Mutations in a minibinder against a carrier domain-containing protein

The target is a carrier domain-containing protein from Actinomycetes, possibly a single domain of it.

Target sequence: MNDERRRLADLVVAATDGEISLEDALAAEVPFSALGMTSLGIMRLIDAIEDDFGIELDLTAEVPVALTQTVDSIAVYLAEVSAAGR

Starting binder sequence: PPPPSREDIERLAREVFDQFRNVGEDLLDAGRIDDDVVDRRIARISRRDPELRGVPVREARERFKAQVRAL

The two are predicted to dock like this:
């Protein structure tokens, strides 16, 4: 069950220009901020998720916290959005 | 098509500003945001809103930067 997790981890690595390693992203043991993720990295990650998954996120109200924590919390969020859009 | 109004440029720039603020206030520091990151967000917002689709990204970016400088 790692295709989506691996896909998300690759986006984290790309968003941080490799400052967060693929192994650390996959481990998902600490929040991205503890791995050195910046607000710029989060913005890049959100952009990459929107592009890769073909969704549009509205950030004017509130940034979903799940998008800023781990690949696993992102996966849960994406599953919830998909279910709500049915 | 009619040219974008000053109001449309201001609204698009403000929406970008608000989204960056919601992600992290430190994004609003001068010199911390790459133009390409700004431009991508502008394009996503304008693509979604028919009233803003005609606003040139360059004009919205420059207005956004002016808002940041005014902080």
């Amino acid at each position: 069950m790692n295709d989506e997790r691996r896909r998300l981890a690759d986006l984290v690595v790309a968003a941080t220009d490799g400052e967060i390693s693929l192994e650390d992203a996959l481990a998902a043991e600490v929040p991205f901020s503890a791995l050195g993720m910046t607000s710029l990295g989060i913005m890049r990650l959100i952009d990459a998720i929107e592009d890769d998954f073909g969704i549009e996120l509205d950030l004017t109200a509130e940034v979903p916290v799940a998008l800023t924590q781990t690949v696993d919390s992102i996966a849960v969020y994406l599953a919830e959005v998909s279910a709500a859009g049915r | 098509p009619p040219p974008p109004s000053r109001e449309d440029i201001e609204r698009l720039a403000r929406e970008v500003f608000d989204q960056f603020r919601n992600v992290g206030e430190d994004l609003l520091d001068a010199g911390r945001i790459d133009d390409d990151v700004v431009d991508r967000r502008i394009a996503r917002i304008s693509r979604r809103d028919p009233e803003l689709r005609g606003v040139p990204v360059r004009e919205a970016r420059e207005r956004f930067k002016a808002q940041v400088r005014a902080l």

All structures and outcomes here are computed predictions, and real binding may differ.

The first variant is V37R/R41H, in the binder's second helix. In the starting design, which serves as the template, V37 rests against target L40, and R41 forms salt bridges with target D47 and E50. The pair is predicted to be severely damaging, and no reliable binding pose emerges. Histidine is probably too short and too weakly charged to keep the bridges, while arginine puts a charge against a leucine. Either could be responsible.

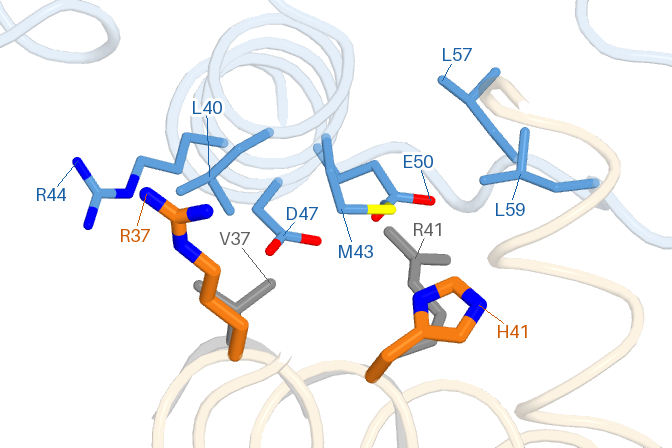
V37R/R41H near target L40, D47 and E50, with old side chains in gray, new ones in orange and target residues in blue. Only one of the repeated predictions is pictured each time, with dashes for its possible hydrogen bonds; some don't hold up in repeat predictions, and the text doesn't count them.

F20Y/V23W changes the first helix, where F20 touches target M43 and V23 sits against target I42, M43 and V63. The prediction is strongly damaging. The binder cannot be placed with confidence, perhaps because tryptophan overfills the space that valine occupies, or because the tyrosine hydroxyl suits this nonpolar patch poorly.

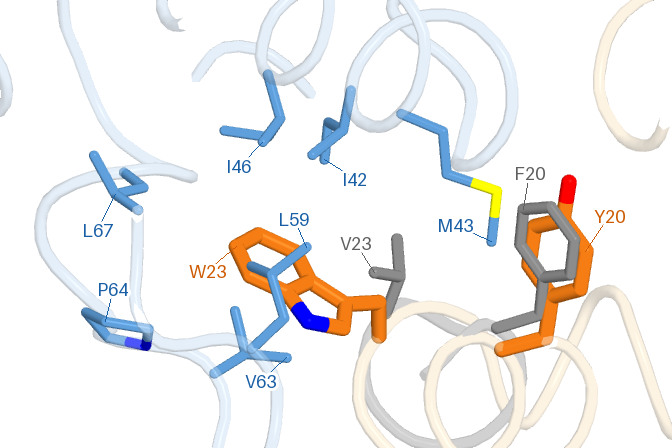
F20Y/V23W with target I42, M43, L59 and V63.

Q19M/D34N replaces a first-helix glutamine that lies against target L59 and T60, and a loop aspartate that pairs with target R44. This variant is predicted to be damaging. M19 keeps the glutamine's neighbors and adds target M43, and binder N22 gains a hydrogen bond to the backbone of target A61. However, N34 has no lasting contact, and binder V37 leaves target L40. These losses may outweigh the gains.

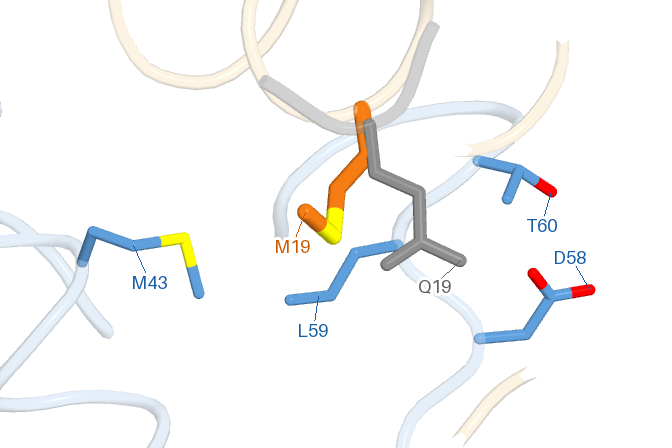
Q19M beside target M43, L59 and T60.

Q19E/D35L changes the same glutamine, next to target L59 and T60, along with a second-helix aspartate that has no regular partner on the target. The combination is predicted to be advantageous and becomes the template. E19 keeps the packing and hydrogen bonds to the backbone of target L59, despite the like charge of target D58 nearby. L35 makes no stable contact, but binder D18, D34 and R41 now touch target T60, L40 and M43, respectively. A carboxylate is a good acceptor for a backbone amide and may seat the helix better, although leucine's preference for helices could also contribute.

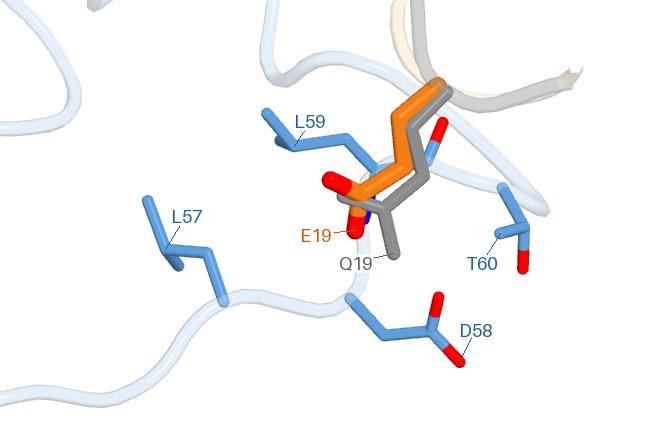
Q19E beside target D58, L59 and T60.

R41Y replaces the arginine that now lies along target M43 and bridges to target D47 and E50. On its own, this mutation is predicted to be highly damaging. No credible complex results. Tyrosine can supply packing but no positive charge, so the likely need here is a long cationic side chain, which also fits the earlier variant containing R41H.

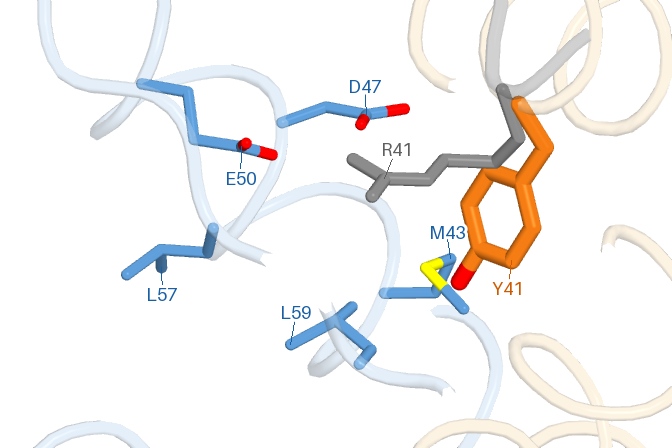
R41Y with target M43, D47 and E50.

In E19W/R47Y, the glutamate bonded to the backbone of target L59 changes together with a second-helix arginine that has no persistent target contact. The predicted effect is severely damaging, with the binder's placement left uncertain. Tryptophan is bulky and cannot accept that hydrogen bond, making it the likelier cause, though the mutations are not separated.

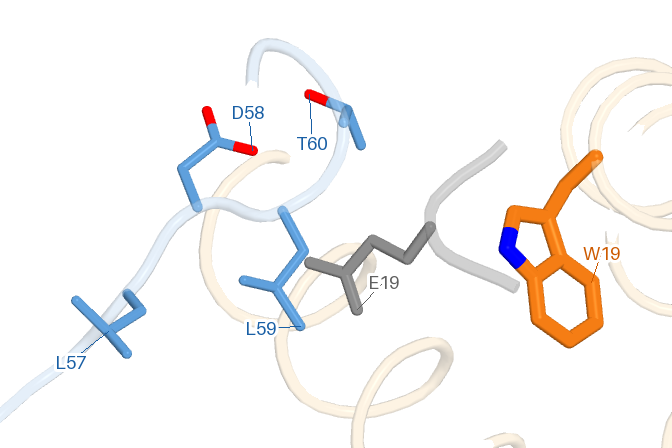
E19W next to target D58, L59 and T60.

E19K/V23I reverses the charge facing target D58, L59 and T60, and enlarges the valine that touches target I42 and M43. Together they are predicted to be very damaging. There is no dependable pose from which to read contacts. Lysine might seem a natural partner for target D58, but it cannot accept a hydrogen bond from the backbone. The extra carbon of isoleucine may also crowd a snug site.

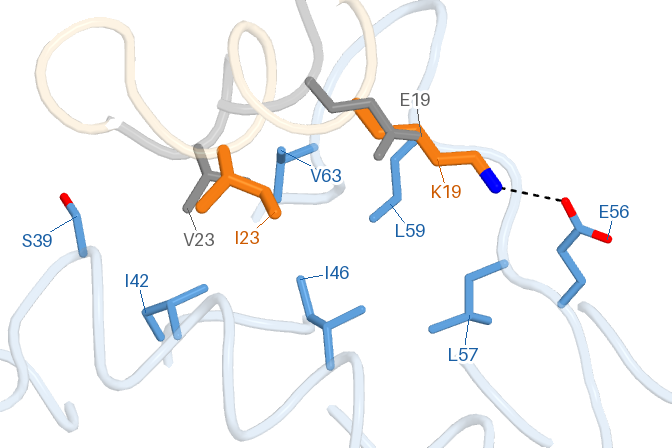
E19K/V23I with target I42, E56, L59 and V63.

R44M removes a second-helix arginine of the binder that forms salt bridges with target D47, E50 and D51. It comes out as damaging in the prediction. M44 leans on target E56 instead, and binder R47 gains a salt bridge to that residue, while binder R41 loses its bridge to target D47. The new contacts apparently do not make up for taking a positive charge away from the acidic cluster.

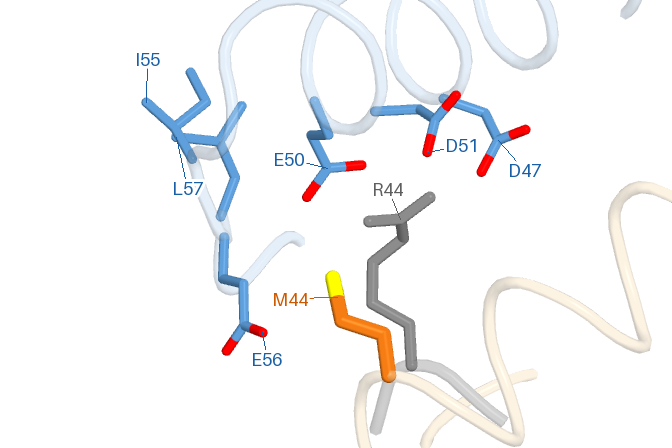
Binder R44M with target D47, E50, D51 and E56.

E19Q/N22Y restores the starting glutamine and alters its neighbor a helical turn away. In the template, E19 hydrogen bonds to the backbone of target L59, and N22 to that of target L59 and T60. The variant is predicted to be heavily damaging and yields no trustworthy pose. Since the starting design docks with Q19, suspicion falls more on the tyrosine, which probably cannot reproduce asparagine's short reach to the backbone.

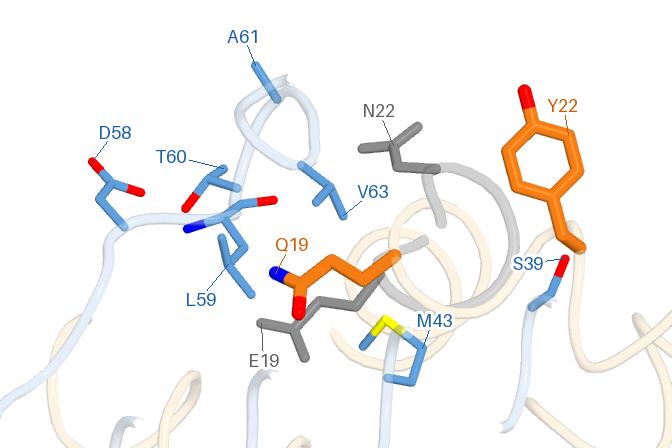
E19Q/N22Y near target D58, L59, T60 and A61.

G31E/I42V alters a glycine in the binder's connecting loop and an isoleucine in its second helix, neither in regular contact with the target. The prediction is advantageous, and both mutations enter the template. E31 and V42 do not engage the target either, so the contacts do not explain the gain. An effect on the binder's own shape is possible.

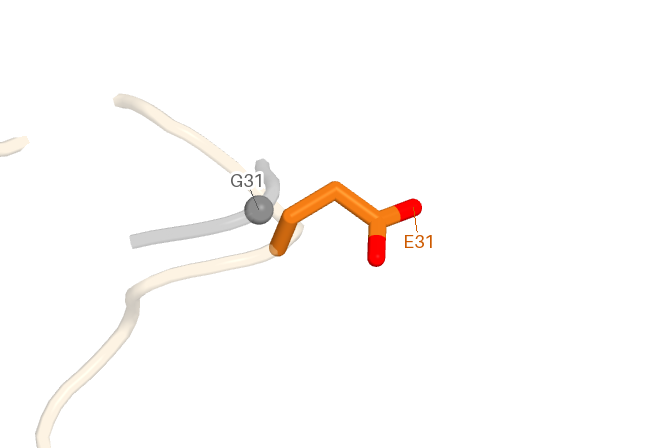
G31E in the binder's loop, with no target residue close enough to show.

G24S/L27K changes the same loop, where G24 grazes target S39 and L27 covers target S39, L40 and M43. This pair is predicted to be severely damaging. S24 still only brushes target S39, and K27 holds no stable contact. Binder R44 loses its bridge to target E50, although binder D34 pairs with target R44 and binder N22 bonds to the backbone of target A61. Loss of the leucine's nonpolar packing is the most plausible cause.

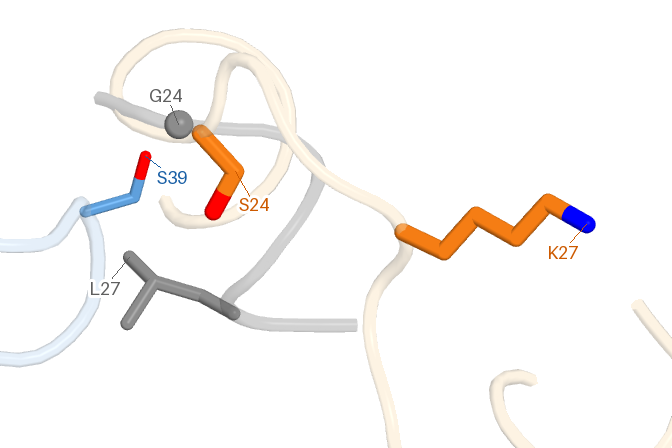
G24S/L27K beside target S39.

F20L/I33L replaces the phenylalanine against target M43 and a loop isoleucine with no lasting target contact. It is predicted to be advantageous and is carried forward. L20 touches target M43 only lightly, and L33 has no regular partner. Binder R40 comes near the like-charged target R44, and binder R44 loses its bridge to target D47. None of this accounts for an improvement, which may instead arise from packing within the binder.

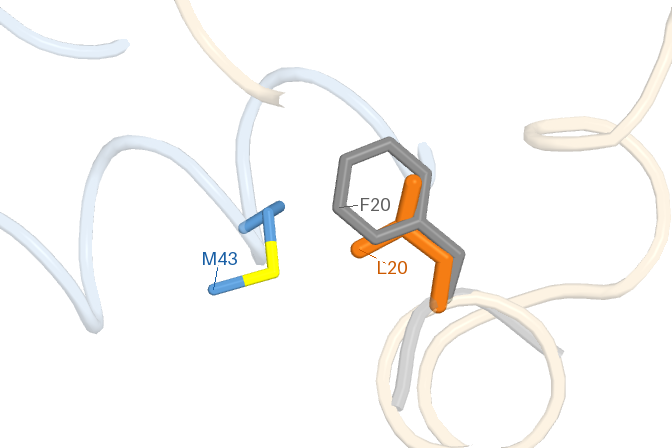
F20L next to target M43.

S5T lies near the binder's N terminus, where the serine does not engage the target. The mutation is predicted to be tolerated, with essentially no change, and the template keeps S5. Threonine makes no stable contact either, as might be expected for a conservative swap away from the interface. Binder R40 is no longer close to target R44, with no evident benefit.

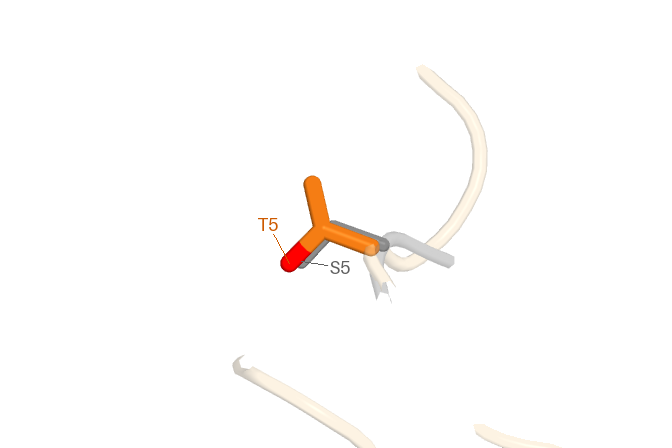
S5T, with no target residue near enough to draw.

E19D keeps the charge but shortens the side chain that bonds to the backbone of target L59 and lies against target L59 and T60. The predicted result is strongly damaging. D19 still touches target L59 but loses the hydrogen bond, and both it and binder D18 lose contact with target T60. This single mutation suggests that charge alone is insufficient and that glutamate's reach matters.

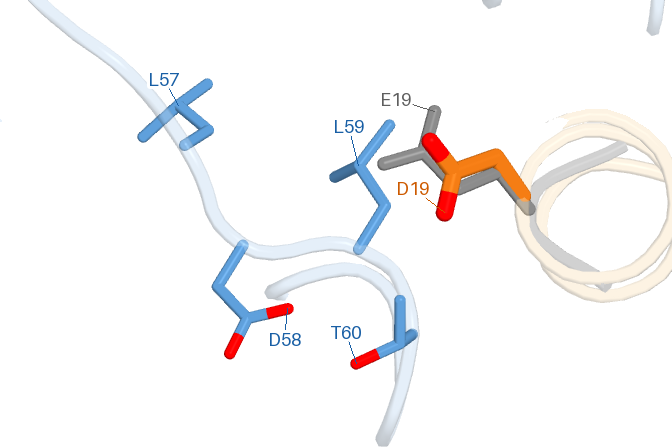
E19D with target D58, L59 and T60.

L20R/D34G changes the leucine at the edge of target M43 and the loop aspartate resting on target L40. The pair is predicted to be highly damaging, leaving no well-defined complex. Arginine may be hard to accommodate in a nonpolar position, while glycine removes a contact and could loosen the loop. Their shares cannot be told apart.

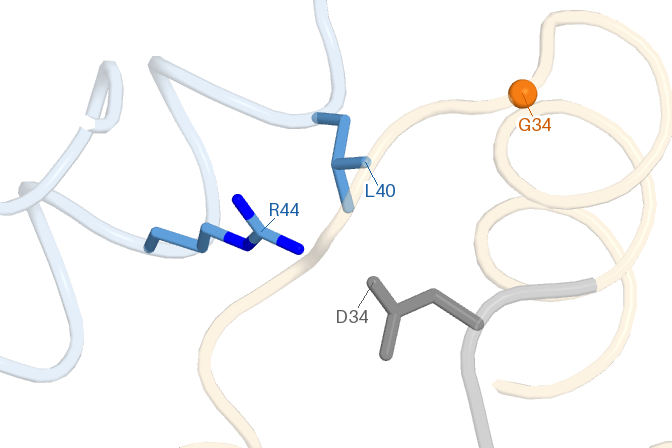
D34G near target L40 and R44.

E15H replaces a first-helix glutamate that touches target T60. This mutation is predicted to be advantageous and joins the template. H15 keeps the same contact. Elsewhere, binder R44 regains its salt bridge to target D47 and bonds to that residue's backbone. Binder R40 moves away from target R44 and loses a bridge to target D47, and binder R48 leaves target D58. Removing a negative charge near the target's acidic loop may help, although the mixed contact changes leave the reason open.

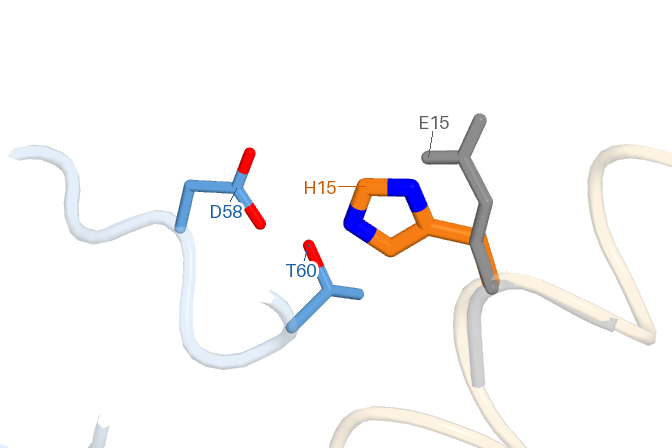
E15H beside target D58 and T60.

E19P/R48F affects both helices. E19 bonds to the backbone of target L59, while R48 bridges to target E50, lies against target E56 and bonds to the backbone of target L57. The variant is predicted to be severely damaging, and its docking is unresolved. Neither new side chain can make those polar interactions, and proline may also distort the first helix.

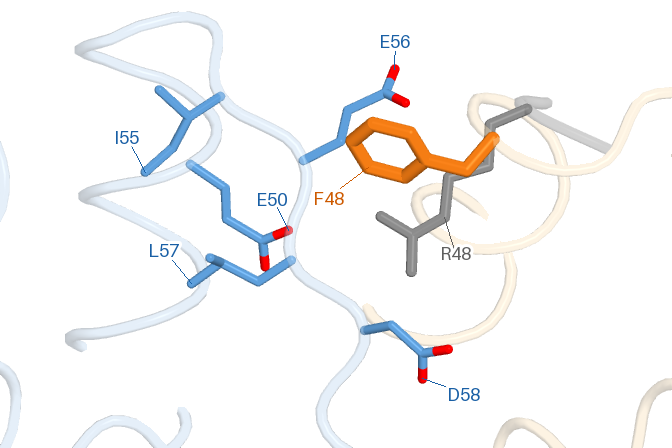
R48F with target E50, E56 and L57.

N22Y/R41S replaces the asparagine bonded to the backbone of target L59 and T60, and the arginine that meets target M43, D47 and E50. The prediction is very damaging, with no convincing bound arrangement. Serine lacks arginine's length and charge, and tyrosine may not fit against the target loop. Both explanations agree with earlier variants, though N22Y is never tested alone.

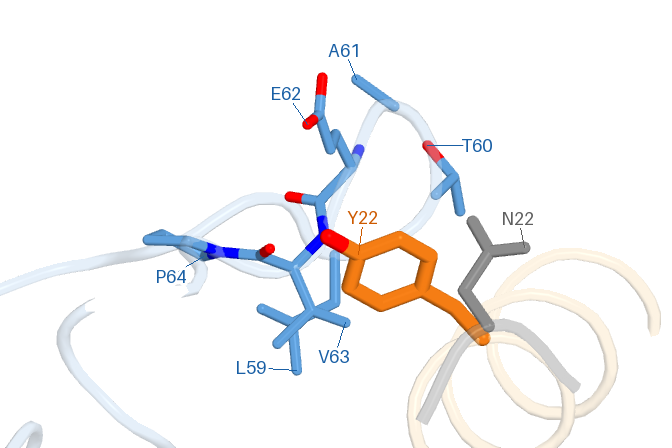
N22Y near target L59, T60, A61 and V63.

L27Y puts an aromatic ring in place of the loop leucine that sits on target S39 and L40. It is predicted to be strongly damaging. Yet Y27 keeps those neighbors, reaches target M43 and hydrogen bonds to the backbone of target S39 and L40, while binder R41 gains a bond to the backbone of target L57. The contacts do not explain the outcome, though accommodating the ring may strain the loop.

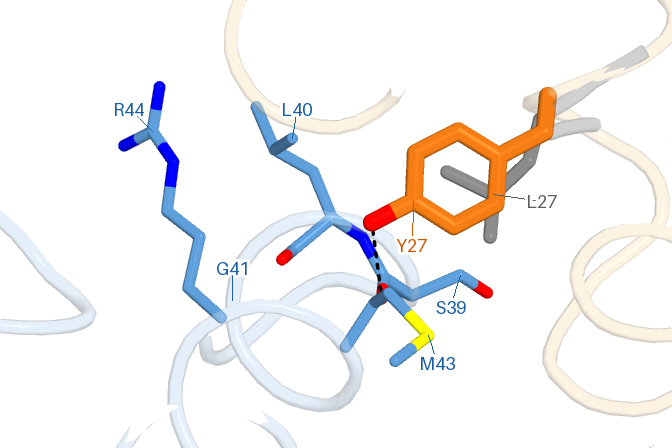
L27Y with target S39, L40 and M43.

The best design is the template carrying E15H/Q19E/F20L/G31E/I33L/D35L/I42V. It is predicted to be far better than the start, and its interface is modelled with confidence.

Final binder sequence: PPPPSREDIERLARHVFDELRNVGEDLLDAERLDLDVVDRRVARISRRDPELRGVPVREARERFKAQVRAL

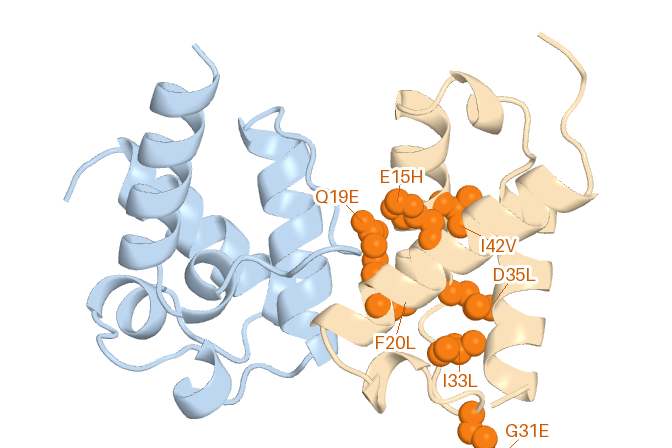
The final complex, with the target in pale blue, the binder in pale orange and side chains that differ from the start as orange spheres.

The predictions favor a binder that meets the target's acidic D47, E50 and D51 with long, positively charged side chains. Binder R41 and R44 have the clearest support, since replacing either alone is damaging, severely so for R41. Binder R40 and R48 add salt bridges to the same cluster. Along the target loop at L59 and T60, the favored side chains hydrogen bond to the backbone: glutamate at binder position 19, where aspartate appears too short, and asparagine at 22. Nearby, histidine is preferred to glutamate at 15.

Over the target's nonpolar L40, I42 and M43, the predictions favor modest aliphatic side chains, namely binder L20, V23, L27 and V37, with D34 at the edge. Variants that bring charges or larger rings to these aliphatic positions fare poorly, although most also carry another mutation. The changes to avoid are stripping the interface arginines, altering the reach of the backbone-binding residues, and adding bulk merely to gain contacts.